Client: Which surface does my binder cover? It is an 87-residue minibinder against a putative zinc-binding protein from a Bryobacteraceae bacterium.

The target: MKITSKCSCSGSPDLLFCCSGAADTAEIGDRAVRLLHKAKDAKMFCLAGIAGGVELIMTNTQAAGRLIVVDGCDSDCAKLTMEKSGFTGFSHFRVTDLGWEKGKTPVTEERITEAAERLRQILAAAPVSAEA

The starting design: GPRLEDLAPGQWLNLTLTIEKDGRTYELDLRVPKDPALAPGPGLEDYHMQLYRDDGLVFADPREALAAMDLTPAERARIEAVVRAHQ

The predicted pose of the binder on its target:
Amino acid sequence: MKITSKCSCSGSPDLLFCCSGAADTAEIGDRAVRLLHKAKDAKMFCLAGIAGGVELIMTNTQAAGRLIVVDGCDSDCAKLTMEKSGFTGFSHFRVTDLGWEKGKTPVTEERITEAAERLRQILAAAPVSAEA
Amino acid sequence: GPRLEDLAPGQWLNLTLTIEKDGRTYELDLRVPKDPALAPGPGLEDYHMQLYRDDGLVFADPREALAAMDLTPAERARIEAVVRAHQ
């Protein structure tokens, strides 16, 4: 086994949260978030950990770079969860804003990719929340 | 390159290991927070980790990533030593 290494430094990671809804548009949002996570565009974090007040998740979210919150529909479950826990400086993406309707949007790889691309655009435009 | 000891509290060390093992090449990406409160512990599985295999597979969970390389205890210890040398 041969190992070589490189290093650099950066500020805190950007974090993604998505709703846990069973609807087709929620699944598309979840799958799109996971594509960004695998590509290292941002780190997927646990929304249930926010709702449950899990210390590690809360501490990392308070220290995060950009925060992006993804919802499958206008119920805004993920957005409301983040707000109830005291987070207000996040960008919000509702998957139905792509012109798709909950319950009438079959989950396809093409739609997942389209949602992921929109999510990348939102991430690139999001304000960095870190201030000294 | 920077070492963890030289970082400010809000910074993260980004470490990329290129690993050649059993005819495969892996890229192991690690992110280590300067602030220890941002990690569950000091172990390899406690870091943000992603593994890229030379056939295009990606493992985005630390336990899955380490398992995908089928490491012996000695090989794992070598990876740990390389990571420690940057801290």
């Amino acid at each position: 086994m041969k190992i070589t290494s490189k290093c650099s430094c950066s500020g805190s990671p950007d974090l993604l949260f998505c709703c846990s809804g069973a609807a087709d548009t929620a699944e598309i949002g979840d799958r799109a978030v996971r594509l960004l996570h695998k590509a290292k565009d941002a780190k997927m974090f646990c929304l249930a950990g926010i709702a449950g007040g899990v210390e590690l998740i809360m501490t990392n979210t308070q220290a995060a770079g950009r925060l992006i919150v993804v919802d499958g529909c206008d119920s805004d479950c993920a957005k409301l969860t983040m707000e109830k826990s005291g987070f207000t400086g996040f960008s919000h993406f509702r998957v139905t804003d792509l012109g798709w309707e909950k319950g009438k949007t079959p989950v396809t790889e093409e739609r997942i990719t389209e949602a992921a691309e929109r999510l990348r655009q939102i991430l690139a435009a999001a304000p960095v929340s870190a201030e000294a | 390159g920077p070492r963890l000891e030289d970082l400010a509290p809000g910074q993260w060390l980004n470490l990329t290991l290129t690993i050649e093992k059993d005819g495969r090449t892996y890229e192991l990406d690690l992110r280590v927070p300067k602030d220890p409160a941002l990690a569950p512990g000091p172990g390899l599985e406690d870091y943000h980790m992603q593994l890229y295999r030379d056939d295009g597979l990606v493992f985005a969970d630390p336990r899955e990533a380490l398992a995908a390389m089928d490491l012996t205890p000695a090989e794992r210890a070598r990876i740990e030593a390389v990571v420690r040398a940057h801290q």

Consultant: Its first strand pairs with the target's N-terminal strand, within a stretch running from Met1 to Pro13. It also covers the target's His37, Lys38, Lys40 and Lys43, and a helical patch from Leu56 to Ala63. All structures and binding outcomes here are computed, not measured. Each mutant is compared with the reference, meaning the best design so far.

Client: Does the H48F mutant enhance binding to the target?

Consultant: No, it is predicted to reduce binding. His48, on the binder's third strand, rests against the target's Lys43, which phenylalanine hardly reaches. The binder's Arg31 also loses its hydrogen bond to target Ser10. A polar ring may suit this spot beside a lysine better.

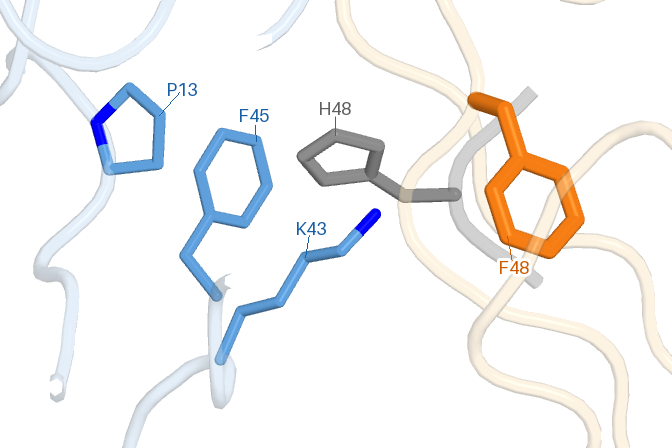
H48F near target Pro13, Lys43 and Phe45, with the old side chain gray, the new one orange and target residues blue. Dashes in these pictures mark polar contacts in a single prediction; the description keeps to bonds found in a majority of the models.

Client: Is N14H likely to be harmful to binding?

Consultant: Yes, the prediction is that it's harmful. Asn14, on the binder's first strand, pairs with the backbone of target Ser8 and hydrogen-bonds to Ser10. Histidine keeps the pairing but drops the Ser10 bond, which probably explains the cost.

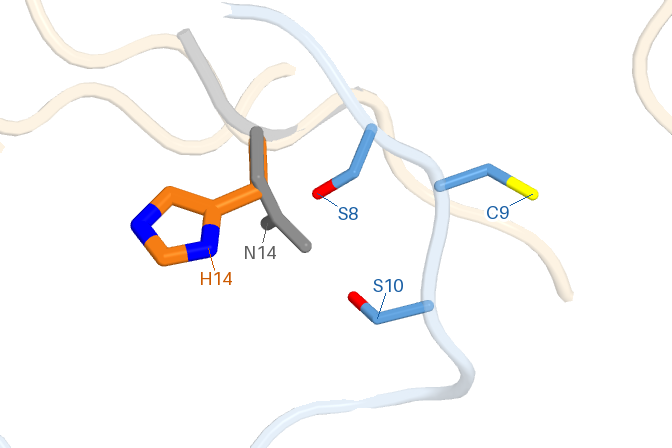
N14H beside target Ser8, Cys9 and Ser10.

Client: Is D29T a neutral change as far as binding goes?

Consultant: No, it's predicted to be highly detrimental. Asp29, on the binder's second strand, forms a salt bridge with target Lys40. Threonine has no charge to offer the lysine, which may be why the mutant has no reliable modelled placement on the target.

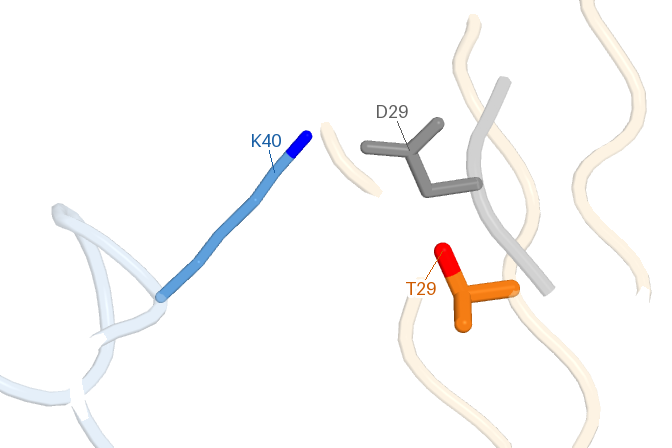
D29T beside target Lys40.

Client: Is R78A expected to increase affinity for the target?

Consultant: No; essentially no change is expected. Arg78, on the binder's second helix, lies against target Met1 and hydrogen-bonds to its backbone. Alanine only grazes Met1 and Ile3, so the arginine's contacts seem dispensable. The reference keeps Arg78.

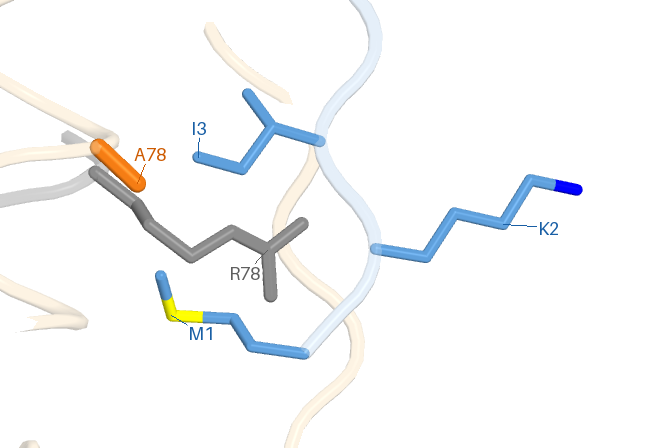
R78A near target Met1, Lys2 and Ile3.

Client: Does P40T give better affinity than the reference has?

Consultant: No, poorer predicted affinity. Both proline and threonine in this binder loop touch target Leu56, so the contacts don't explain it. Proline's rigidity may help hold the loop in shape.

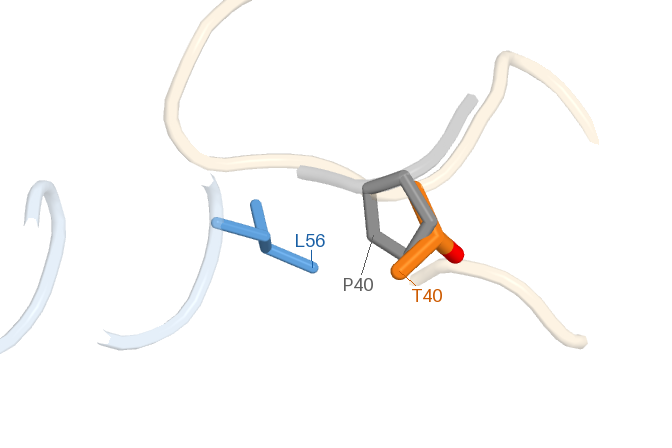
P40T beside target Leu56.

Client: Good or bad for binding: Q11R?

Consultant: Very bad, as modelled. Gln11, in a binder loop, only brushes target Cys9 and Ser10, yet with arginine no trustworthy bound arrangement emerges. Such faint contacts don't account for so large a loss.

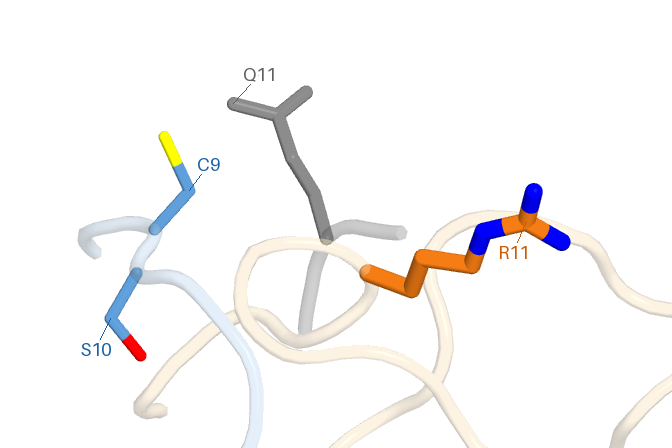
Q11R laid onto the earlier design's pose, near target Cys9 and Ser10.

Client: Does the Y52I mutant enhance binding?

Consultant: No, predicted binding falls sharply. Tyr52, on the binder's third strand, hydrogen-bonds to the backbone of target Lys38 and leans on Lys40. Isoleucine loses the bond and scarcely meets Lys40, suggesting that tyrosine's reach, its hydroxyl or both matter.

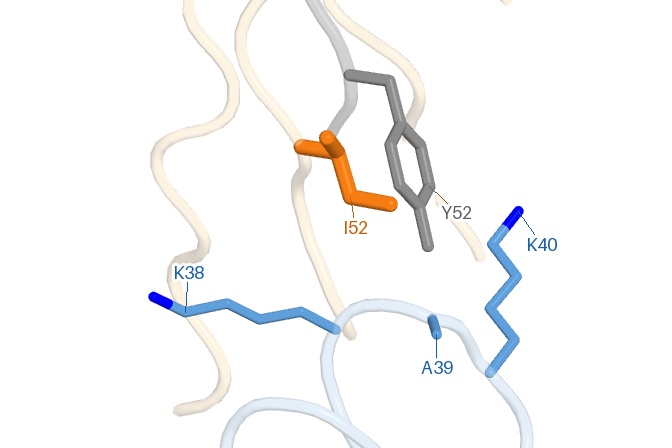
Y52I near target Lys38, Ala39 and Lys40.

Client: Is D29Y likely to harm binding?

Consultant: Yes, severe harm is predicted. The binder again gives up the aspartate that pairs with target Lys40, and cannot be placed with confidence. With both a small and a large uncharged replacement faring badly, the missing negative charge is the likeliest cause.

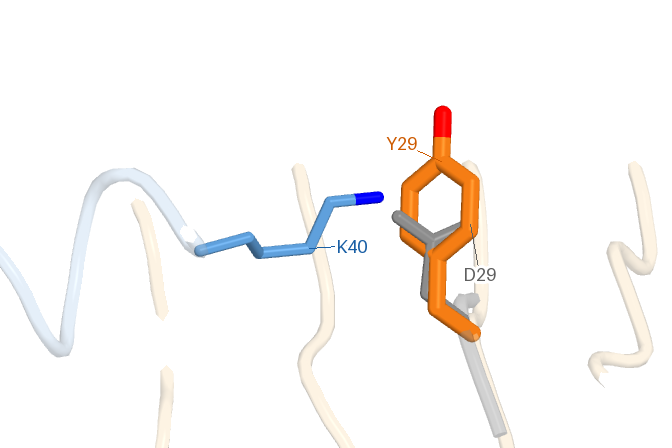
D29Y laid onto the earlier design's pose, beside target Lys40.

Client: Is L15M neutral for binding?

Consultant: Yes, about neutral in the prediction. Leu15, on the binder's first strand, sits against target Cys7. Methionine only skims Lys6 and Cys7, but the binder's Leu13 now meets that cysteine and may compensate. The starting design remains the reference.

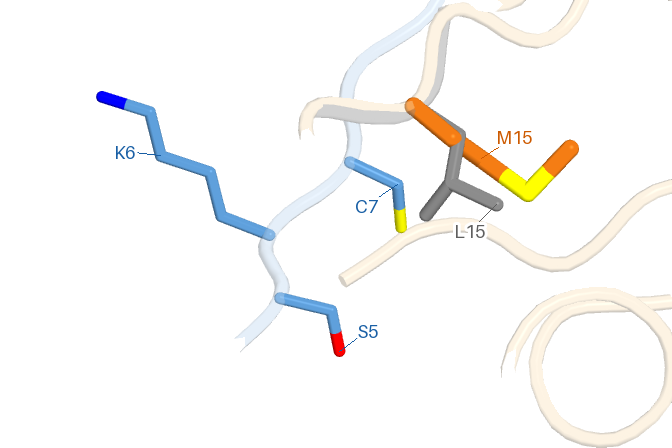
L15M near target Ser5, Lys6 and Cys7.

Client: Is V58W expected to increase affinity?

Consultant: Yes, an increase is expected. Val58, on the binder's fourth strand, touches target Lys38, whereas tryptophan covers both His37 and Lys38, plausibly burying more surface under its broad ring. Nearby contacts shift too: binder Glu27 gains a salt bridge to target Lys40, and binder Gln50 gains a hydrogen bond to His37 while losing its contacts with Lys38 and Lys40. This mutant becomes the reference.

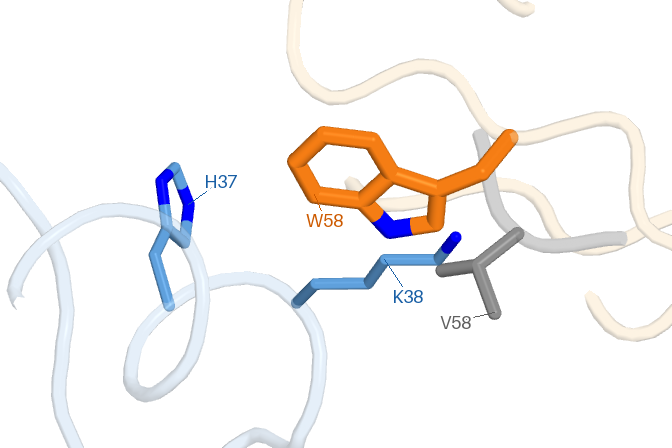
V58W beside target His37 and Lys38.

Client: Does N14L give better affinity than this new reference?

Consultant: No, far poorer computed affinity. Like histidine, leucine preserves the backbone pairing with target Ser8 but loses the hydrogen bond to Ser10. Both mutations point to a specific role for asparagine's small amide.

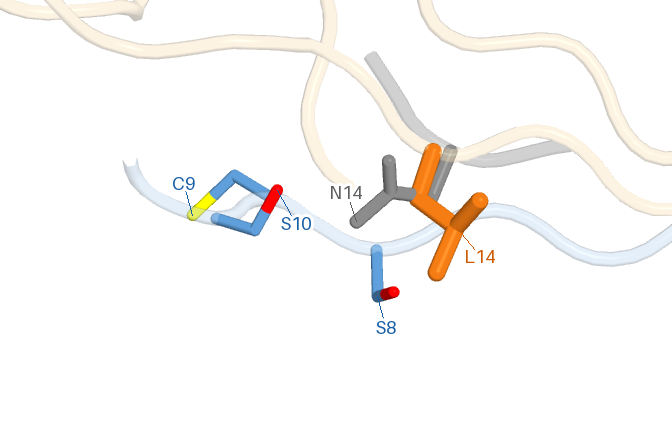
N14L beside target Ser8, Cys9 and Ser10.

Client: Good or bad for binding: P2F?

Consultant: Very bad, by the prediction. In the reference, Pro2 in the binder's opening loop lies against target Cys7 and Ser8. Phenylalanine touches those and Cys9 too, so lost contacts here are not the explanation. Perhaps the loop needs proline's compact, constrained ring.

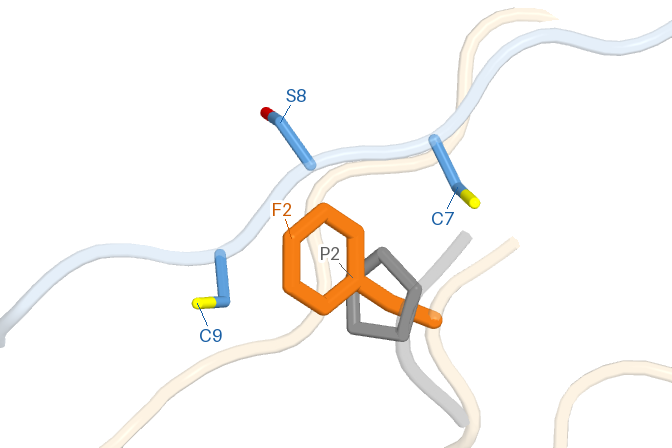
P2F near target Cys7, Ser8 and Cys9.

Client: Does the Q50D mutant enhance binding?

Consultant: Yes, it enhances predicted binding. Gln50, on the binder's third strand, hydrogen-bonds to both the backbone and the side chain of target His37. Aspartate keeps only the side-chain bond, so the contacts alone don't explain the gain. Its negative charge may suit the target's nearby Lys38 and Lys40. The reference now carries both V58W and Q50D.

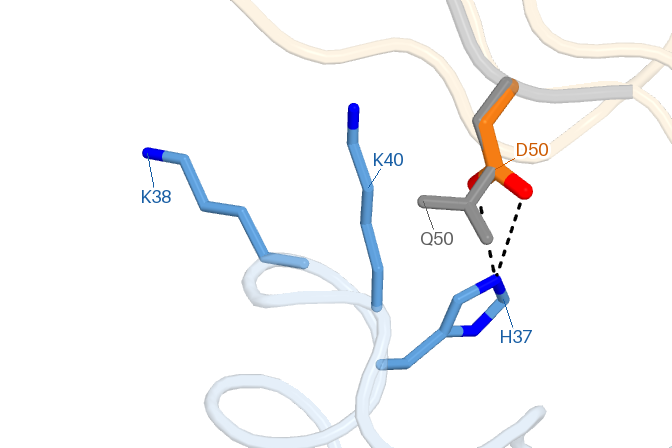
Q50D near target His37, Lys38 and Lys40.

Client: Is L7E likely to be harmful to binding?

Consultant: Yes, it is predicted to be very harmful. Leu7, in a binder loop, nestles against target Cys9, and with glutamate the binder's position becomes uncertain. A charged group is probably costly to tuck into this nonpolar contact.

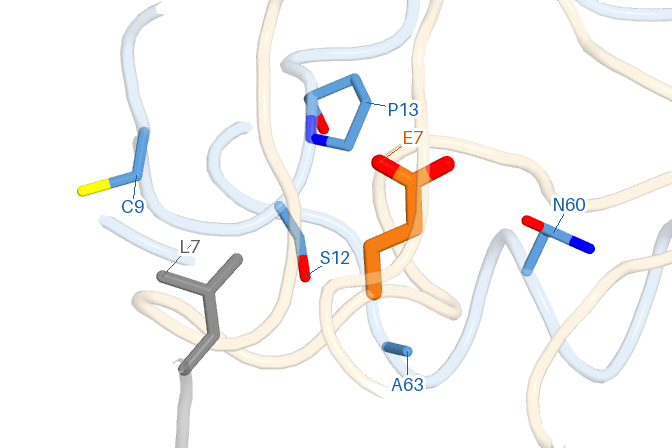
L7E laid onto the earlier design's pose, near target Cys9, Ser12, Pro13, Asn60 and Ala63.

Client: Is L15V a neutral change for binding?

Consultant: Yes, roughly neutral as computed. Valine makes only glancing contact with target Lys6 and Cys7, where leucine rests against the cysteine. Meanwhile, target Ser12 hydrogen-bonds to binder Gly10 in place of Trp12. As with methionine, leucine's exact shape seems unimportant, and the mutation is not carried forward.

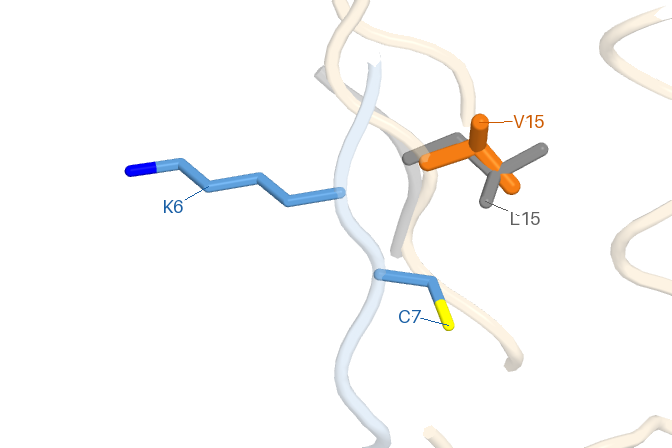
L15V beside target Lys6 and Cys7.

Client: Is K21R expected to increase affinity?

Consultant: No; no real change is expected. Lysine and arginine at this position on the binder's first strand both lie against target Met1, so one long, positive side chain apparently serves as well as the other. The reference keeps Lys21.

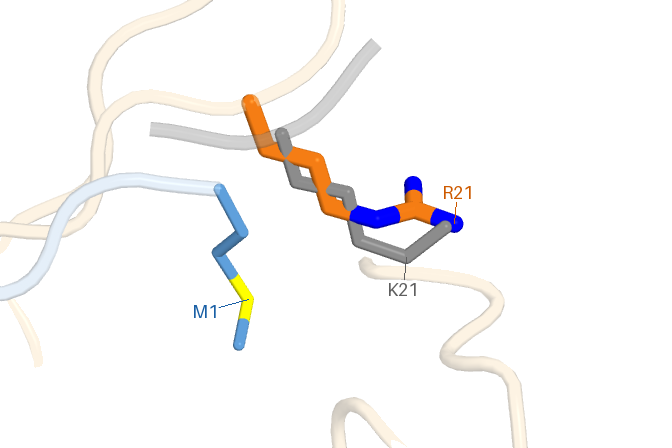
K21R beside target Met1.

Client: Which design comes out best overall?

Consultant: The one carrying V58W and Q50D. It is predicted to bind far better than the starting design, and its interface is modelled with confidence.

Its sequence: GPRLEDLAPGQWLNLTLTIEKDGRTYELDLRVPKDPALAPGPGLEDYHMDLYRDDGLWFADPREALAAMDLTPAERARIEAVVRAHQ

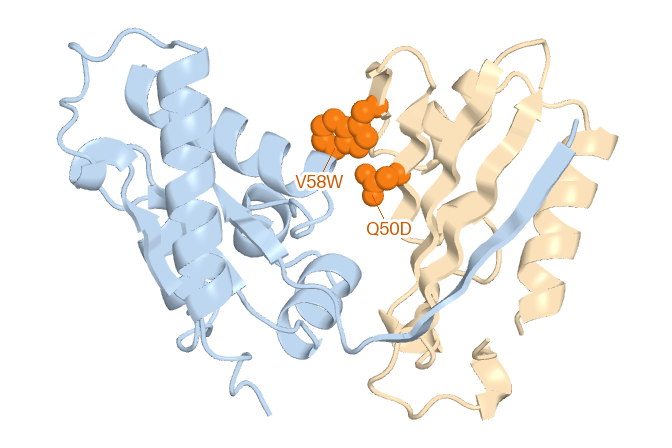
The whole final complex, with the target pale blue, the binder pale orange and the side chains changed by Q50D and V58W as orange spheres.

Client: So what does this target want from a binder?

Consultant: The predictions favor a strand paired with the target's N-terminal strand, with binder Asn14 bonding to target Ser10, and binder Pro2 and Leu7 covering the target's Cys7 to Cys9. Against the basic patch of target His37, Lys38 and Lys40, they favor acidic and aromatic binder side chains: Asp29 and Asp50, Tyr52 and Trp58. They also favor keeping the binder's His48 by target Lys43, and its Pro40 by target Leu56.

Binder positions 15, 21 and 78 tolerate the replacements tried, without gain. The predictions argue against removing the charge at 29, giving up the side-chain hydrogen bonds at 14 or 52, or putting glutamate at 7 or arginine at 11. Added aromatic bulk is favored at 58, but not at 2, 29 or 48.